Engineer: The target is a transthyretin-like family protein from Panagrolaimus: MFGFSTAGLLSRTQSTAIRGSVICGGKRFGTVRLELWDKDRTDPDDLMMKPVKISYGDTFTLEGKENELTTIDPELRIIHNCGYENERCLKKSIVLISDEYVTDGPIPKKLFRAGTIDLRKMKSTDTKECN

The starting design is a 78-residue minibinder: GPEYEQDELADALDEEEDPELLEDIVTAFKDFKDALEQGAPPGEVMEKFQYYEMLKRFYEESLARRAERRARRAAAAQ

This is the structural model for those sequences.
Amino acid sequence: MFGFSTAGLLSRTQSTAIRGSVICGGKRFGTVRLELWDKDRTDPDDLMMKPVKISYGDTFTLEGKENELTTIDPELRIIHNCGYENERCLKKSIVLISDEYVTDGPIPKKLFRAGTIDLRKMKSTDTKECN
Amino acid sequence: GPEYEQDELADALDEEEDPELLEDIVTAFKDFKDALEQGAPPGEVMEKFQYYEMLKRFYEESLARRAERRARRAAAAQ
């Protein structure tokens, strides 16, 4: 056995950070859950930080890291019910974070400023969180 | 860094690129201080402090970018 984890010996820590706010146009109150993920085509996707819950209009700043051989593909997943308040299942909307905002190292050097994210203008898909 | 740190942040609120960042730093420091004074779990206190430090890092980066732009404008005017 070469060691505990070959990935840990041959991989590099990569990081990213994103700042913005989330609104649901026409609604004053509500909350969303923010999740920062590394999307992986060959392995299960990995969560890069502890999820955060915010209210509509709050400014958020998130940073996360992952050990990975190849360049990570980070995305912000927003779990919400904007425009679907009568449906059983929460929705997911995705903000892609381009490779430009990926740092080779555990501390992000560039901050992706997403601005105000209006969930009414985004595509939303179902999640498994229902009722 | 109670009063002098707050004074620095107040002086910098004139910045137009991301005025909300300074307010967020002030709020993050207050949240950390409140958690510490109320005896919150040490892990929670540390998380709030780390969040505050992260925002400061990005603010300091924005100051460096602004200083670079000023230098370029000064050079171009010569």

How does it sit?

Analyst: All structures and binding outcomes here are computed, not measured. Two helices lie against the target's strands and a neighboring loop. On the first, Asp18 and Asp24 form salt bridges with target Arg19, Leu21 rests against it, and Asp18 also pairs with target Arg113. On the second, Tyr51, Met54 and Leu55 cover target Thr61, Arg57 pairs with target Glu63, and Phe58 lies on target Ala17 and Leu111.

Engineer: What does histidine in place of the binder's Leu55 do?

Analyst: It is predicted to be very harmful. Leucine sits against target Thr61, and with the more polar histidine this variant has no reliable placement. Losing that nonpolar contact may be costly in these surroundings.

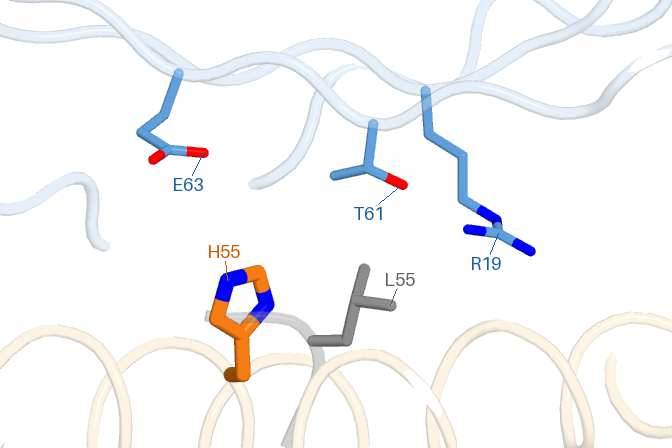
Histidine (orange) in place of Leu55 (gray), with target Arg19, Thr61 and Glu63 (blue). In every panel, a dashed line is a polar contact in that particular model; the text counts only contacts that most of the models share.

Engineer: And glutamate in place of Arg57, with leucine in place of Glu61?

Analyst: Predicted binding is far weaker, with no dependable pose. Glu61 only grazes target Lys109, whereas Arg57 pairs with target Glu63. An acid there could repel its former partner, though the edits aren't separated.

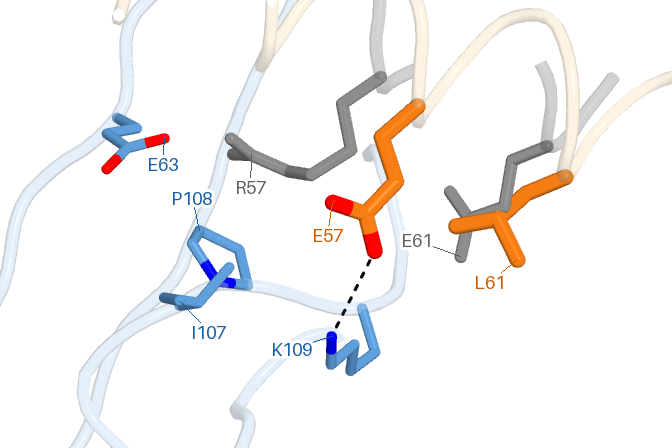
Glutamate at 57 and leucine at 61, near target Glu63 and Lys109.

Engineer: Tyrosine in place of Met54, and methionine in place of Arg57?

Analyst: That comes out far behind in the prediction, and its placement is uncertain. Both original residues touch target Glu63. Methionine cannot keep the salt bridge, and a rigid tyrosine may fit poorly where flexible Met54 lies.

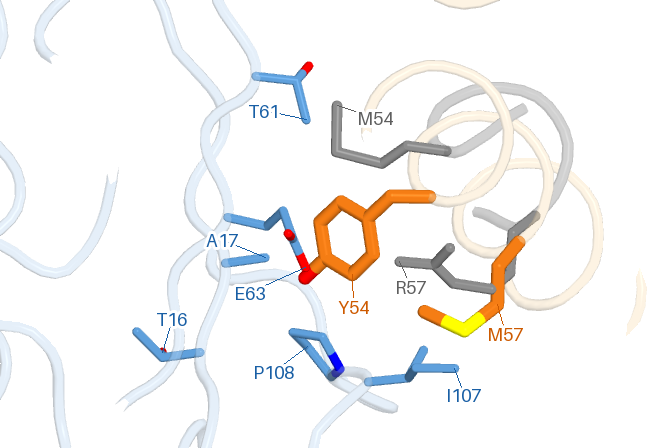
Tyrosine at 54 and methionine at 57, near target Thr61, Glu63 and Ile107.

Engineer: What about methionine in place of Glu47, with threonine in place of Phe58?

Analyst: The pair is predicted to be very harmful, leaving no convincing pose. Glu47 hardly reaches target Lys50. The likelier cost is that small, polar threonine cannot cover target Ala17 and Leu111 as phenylalanine does.

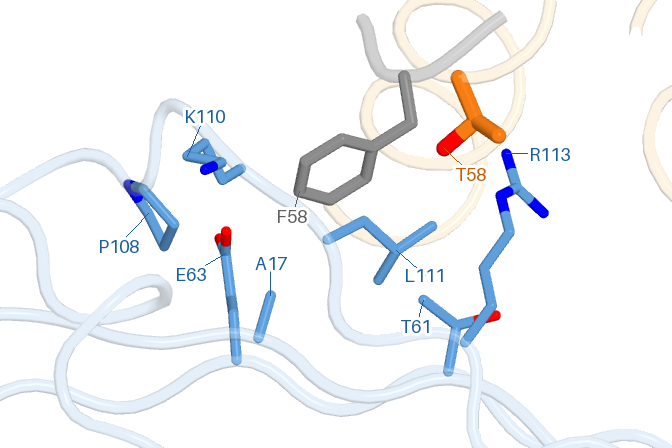
Threonine at 58, overlaid on the earlier pose, near target Ala17 and Leu111.

Engineer: Histidine in place of Asp24, and threonine in place of Tyr51?

Analyst: Predicted binding is much weaker, and the binder finds no clear position. It gives up an acid facing target Arg19 and a ring against target Thr61; either loss could matter.

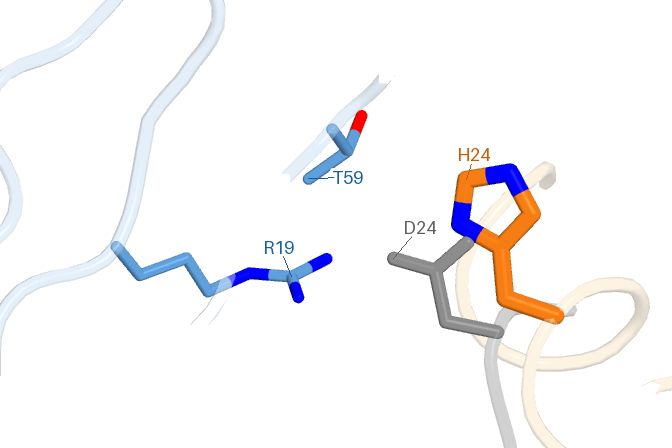
Histidine at 24, overlaid on the earlier pose, near target Arg19 and Thr59.

Engineer: Lysine in place of Arg57, with glutamine in place of Arg65?

Analyst: This falls far behind in the prediction, without a trustworthy pose. Glutamine removes a positive charge near target Arg113, and lysine keeps the one facing target Glu63, so charge alone doesn't explain it. Arginine's reach and broad tip may matter.

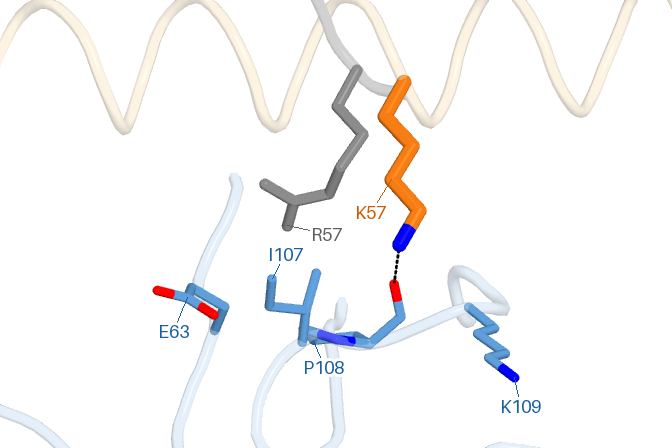
Lysine at 57, near target Glu63 and Ile107.

Engineer: Phenylalanine in place of Glu47, and valine in place of Arg57?

Analyst: Predicted binding is weaker. Phe47 makes no lasting contact, and Val57 touches target Lys109 instead of pairing with target Glu63. The binder shifts, bringing Met54 and Phe58 against target Pro108 while Met54 and Leu55 leave target Thr61. The gains apparently don't cover the losses.

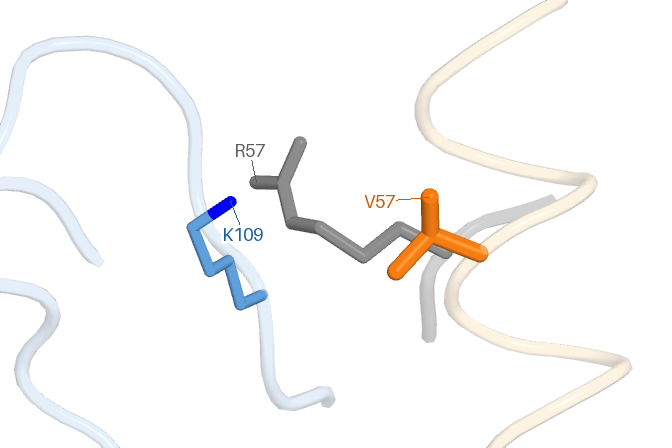
Valine at 57 near target Lys109, with the old binder overlaid on the new pose.

Engineer: Aspartate in place of Ala10, plus glutamine in place of Asp24?

Analyst: Together they are predicted to be very harmful, and the pose is unresolved. Ala10 has no regular target contact, so suspicion falls on neutral glutamine, which cannot form a salt bridge with target Arg19.

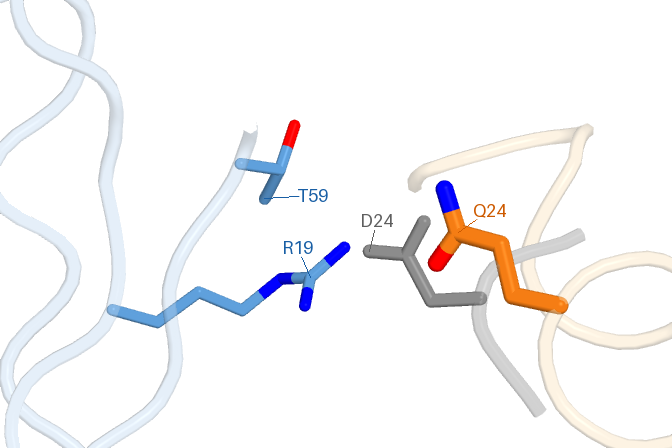
Glutamine at 24, overlaid on the earlier pose, near target Arg19 and Thr59.

Engineer: Glutamate in place of Met54, with glutamine in place of Glu61?

Analyst: It comes out far behind in the prediction and cannot be placed reliably. Glu61 has little contact to lose, but Met54 lies against target Thr61 and Glu63, where another acid would plausibly be repelled.

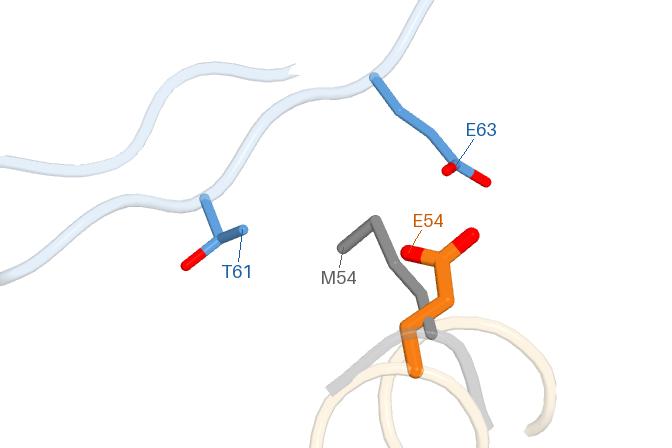
Glutamate at 54, overlaid on the earlier pose, near target Thr61 and Glu63.

Engineer: Leucine in place of Met54, and tyrosine in place of Phe58?

Analyst: Predicted binding is far weaker, with no settled pose. Leucine adds branching beside target Thr61, and tyrosine adds a hydroxyl to the ring on target Ala17 and Leu111. Either might spoil a close fit.

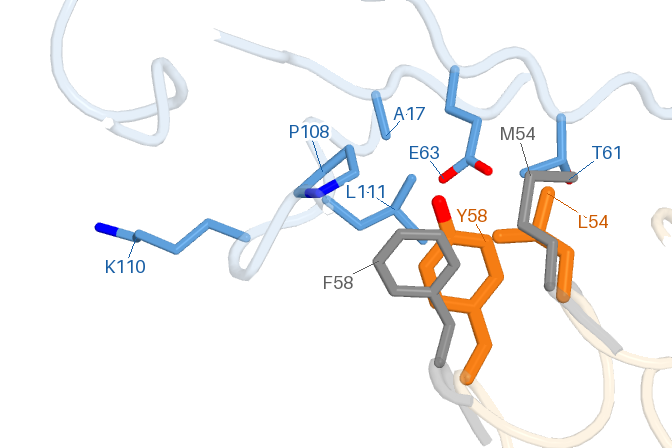
Leucine at 54 and tyrosine at 58, overlaid on the earlier pose, near target Ala17, Thr61 and Leu111.

Engineer: What about tyrosine in place of Glu61?

Analyst: It is predicted to be helpful, giving the best design so far. Where glutamate only brushes target Lys109, tyrosine lies against it, probably because a flat ring suits lysine's hydrocarbon stem. Binder Phe58 gains target Pro108 and Asp14 pairs with target Arg113, while Asp18 loses its bridge to target Arg19.

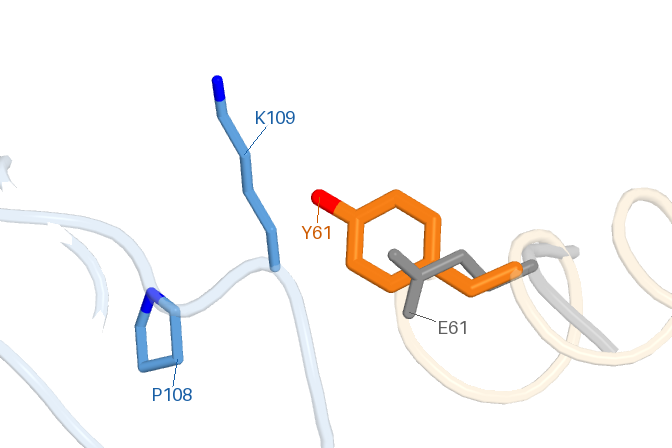
Tyrosine at 61, near target Pro108 and Lys109.

Engineer: Keeping Tyr61, what does glutamate in place of Asp24 do?

Analyst: It comes out behind in the prediction. The longer acid keeps the salt bridge with target Arg19 and also touches target Thr59, so the contacts don't explain the decline.

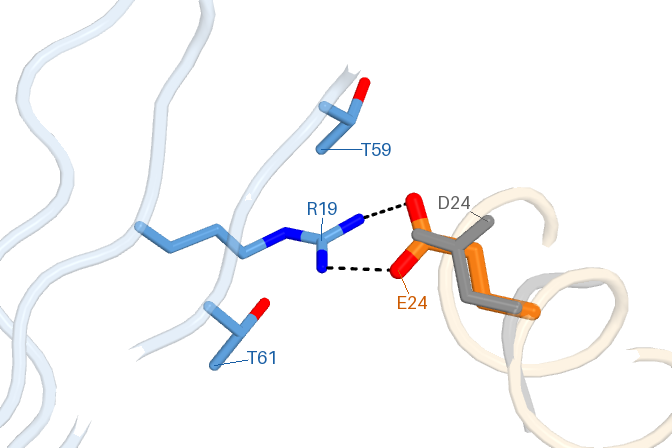
Glutamate at 24, near target Arg19 and Thr59.

Engineer: Histidine in place of both Leu21 and Leu55?

Analyst: Predicted binding is stronger, making this the best design so far. Position 21 trades contact with target Arg19 for a hydrogen bond to target Arg113, which leucine's side chain cannot make. Position 55 moves from target Thr61 to Arg19. As the binder shifts, Asp24 gains a bridge to target Arg113, while Asp14, Glu17 and Asp18 lose theirs. Since His55 alone does badly in the starting design, its effect seems to depend on its neighbors.

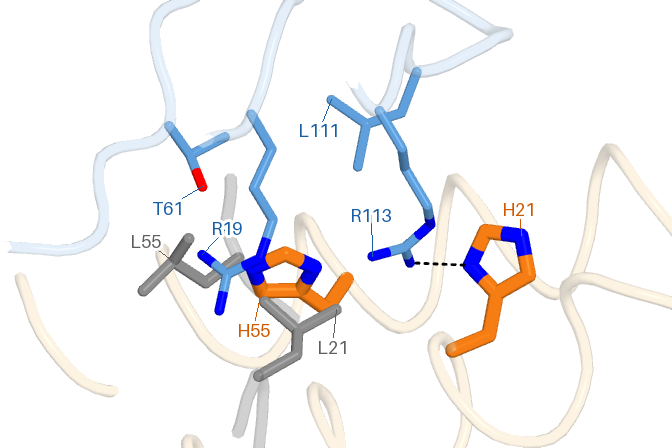
Histidines at 21 and 55, near target Arg19, Thr61 and Arg113.

Engineer: With both histidines kept, how about glutamate in place of both Asp24 and Tyr61?

Analyst: That is predicted to be very harmful. The pose shifts, though Glu24 still bridges target Arg19 and Arg113, and Glu61 still touches target Lys109. Losing the ring may contribute, as may binder Glu20 slipping off target Arg113.

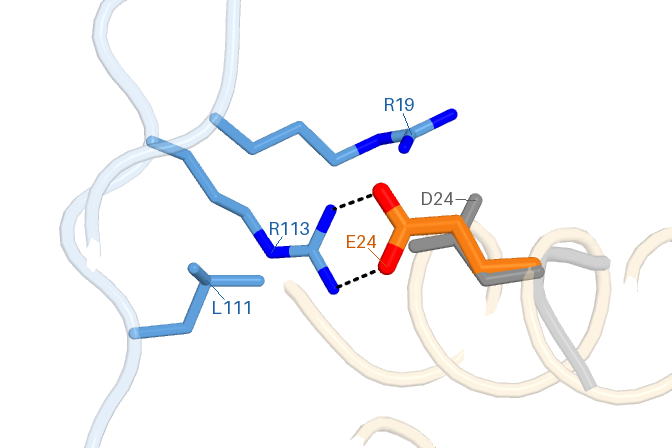
Glutamate at 24, near target Arg19, Leu111 and Arg113.

Engineer: Glutamate in place of Asp24, with phenylalanine in place of Tyr51?

Analyst: This comes out ahead in the prediction, and both edits join the best design so far. Glu24 keeps both arginine bridges. Phe51 gives up tyrosine's hydrogen bonds to target Arg19 and Thr61 but rests against that threonine, which binder His55 now hydrogen-bonds. Binder Glu17 and Glu20 gain bridges to target Arg113. Removing the hydroxyl may free the threonine for histidine, but neither edit is isolated here.

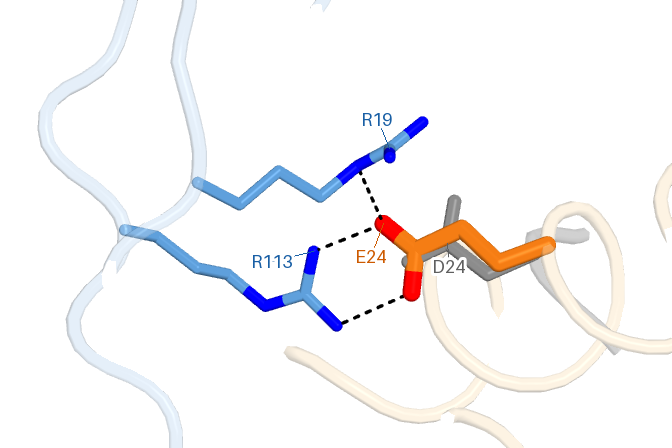
Glutamate at 24, near target Arg19 and Arg113.

Engineer: Tyrosine in place of Phe58, by itself?

Analyst: Predicted binding is much weaker. Tyrosine gains a hydrogen bond to target Glu63 but loses touch with target Lys109 and Lys110, and binder Arg57 loses its bond to the backbone of target Pro108. Accommodating the hydroxyl seems to loosen the hold on that loop.

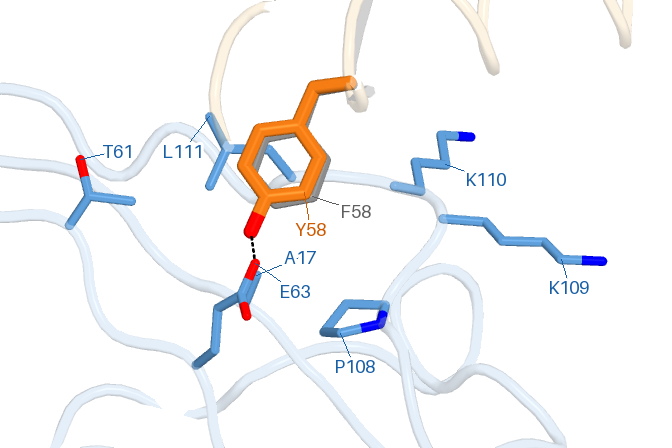
Tyrosine at 58, near target Glu63, Pro108, Lys109 and Lys110.

Engineer: Methionine in place of Tyr61?

Analyst: It falls far behind in the prediction, with no credible pose. A nonpolar chain is apparently not enough against target Lys109; the broad ring may be what counts.

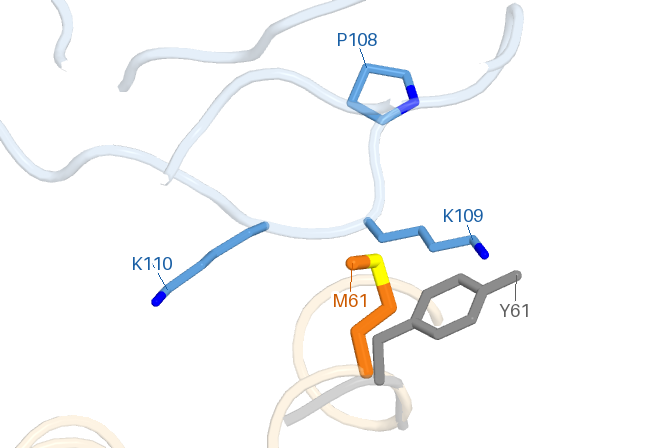
Methionine at 61, overlaid on the earlier pose, near target Lys109.

Engineer: Leucine in place of His21?

Analyst: The edit is predicted to be very harmful. Leucine loses the hydrogen bond to target Arg113, only skimming it and target Leu111. Binder Glu20 and His55 also stop resting against target Arg113 and Arg19, respectively, suggesting that His21 organizes this region.

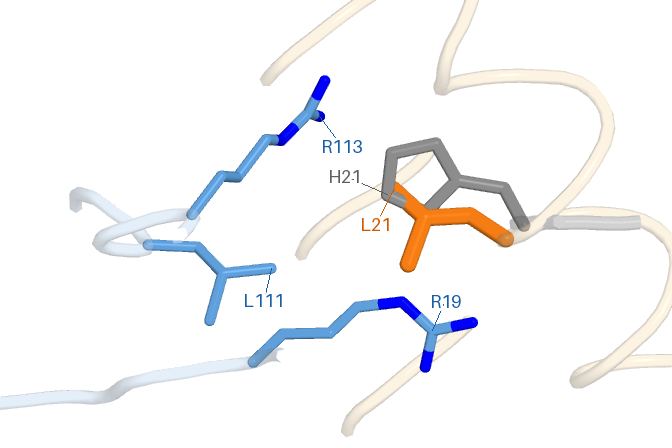
Leucine at 21 near target Leu111 and Arg113, with the old binder overlaid on the new pose.

Engineer: Which design is best overall?

Analyst: The one carrying His21, Glu24, Phe51, His55 and Tyr61, which has a confidently modelled interface and far stronger predicted binding than the start: GPEYEQDELADALDEEEDPEHLEEIVTAFKDFKDALEQGAPPGEVMEKFQFYEMHKRFYEYSLARRAERRARRAAAAQ

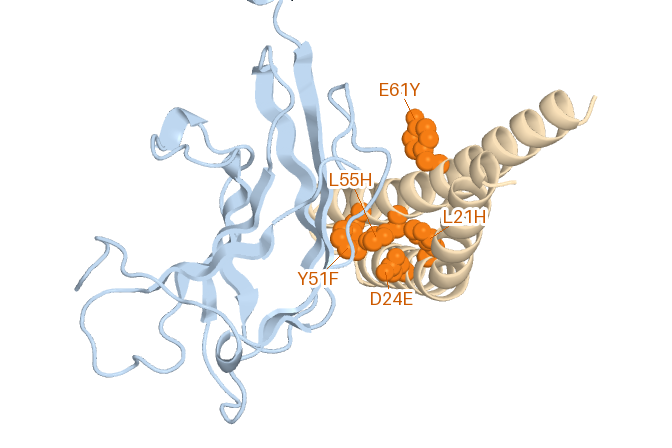
The final complex, with the target pale blue, the binder pale orange and changed side chains as orange spheres.

Engineer: So what does this target want from a binder?

Analyst: On the first helix, the predictions favor acids at 17, 20 and 24 and a hydrogen-bonding histidine at 21, all facing target Arg113, with 24 also bridging target Arg19. On the second, they favor Phe51, Met54 and His55 around target Thr61, Arg57 paired with target Glu63, Phe58 between target Ala17 and the loop, and Tyr61 against target Lys109.

They disfavor a hydroxyl on ring 58, losing ring 61, and restoring leucine at 21. Variants replacing Met54 or Arg57, or removing the acid at 24, also fall behind, though always alongside another edit. His55 and Glu24 come out ahead only in combinations, so each is best judged with its neighbors.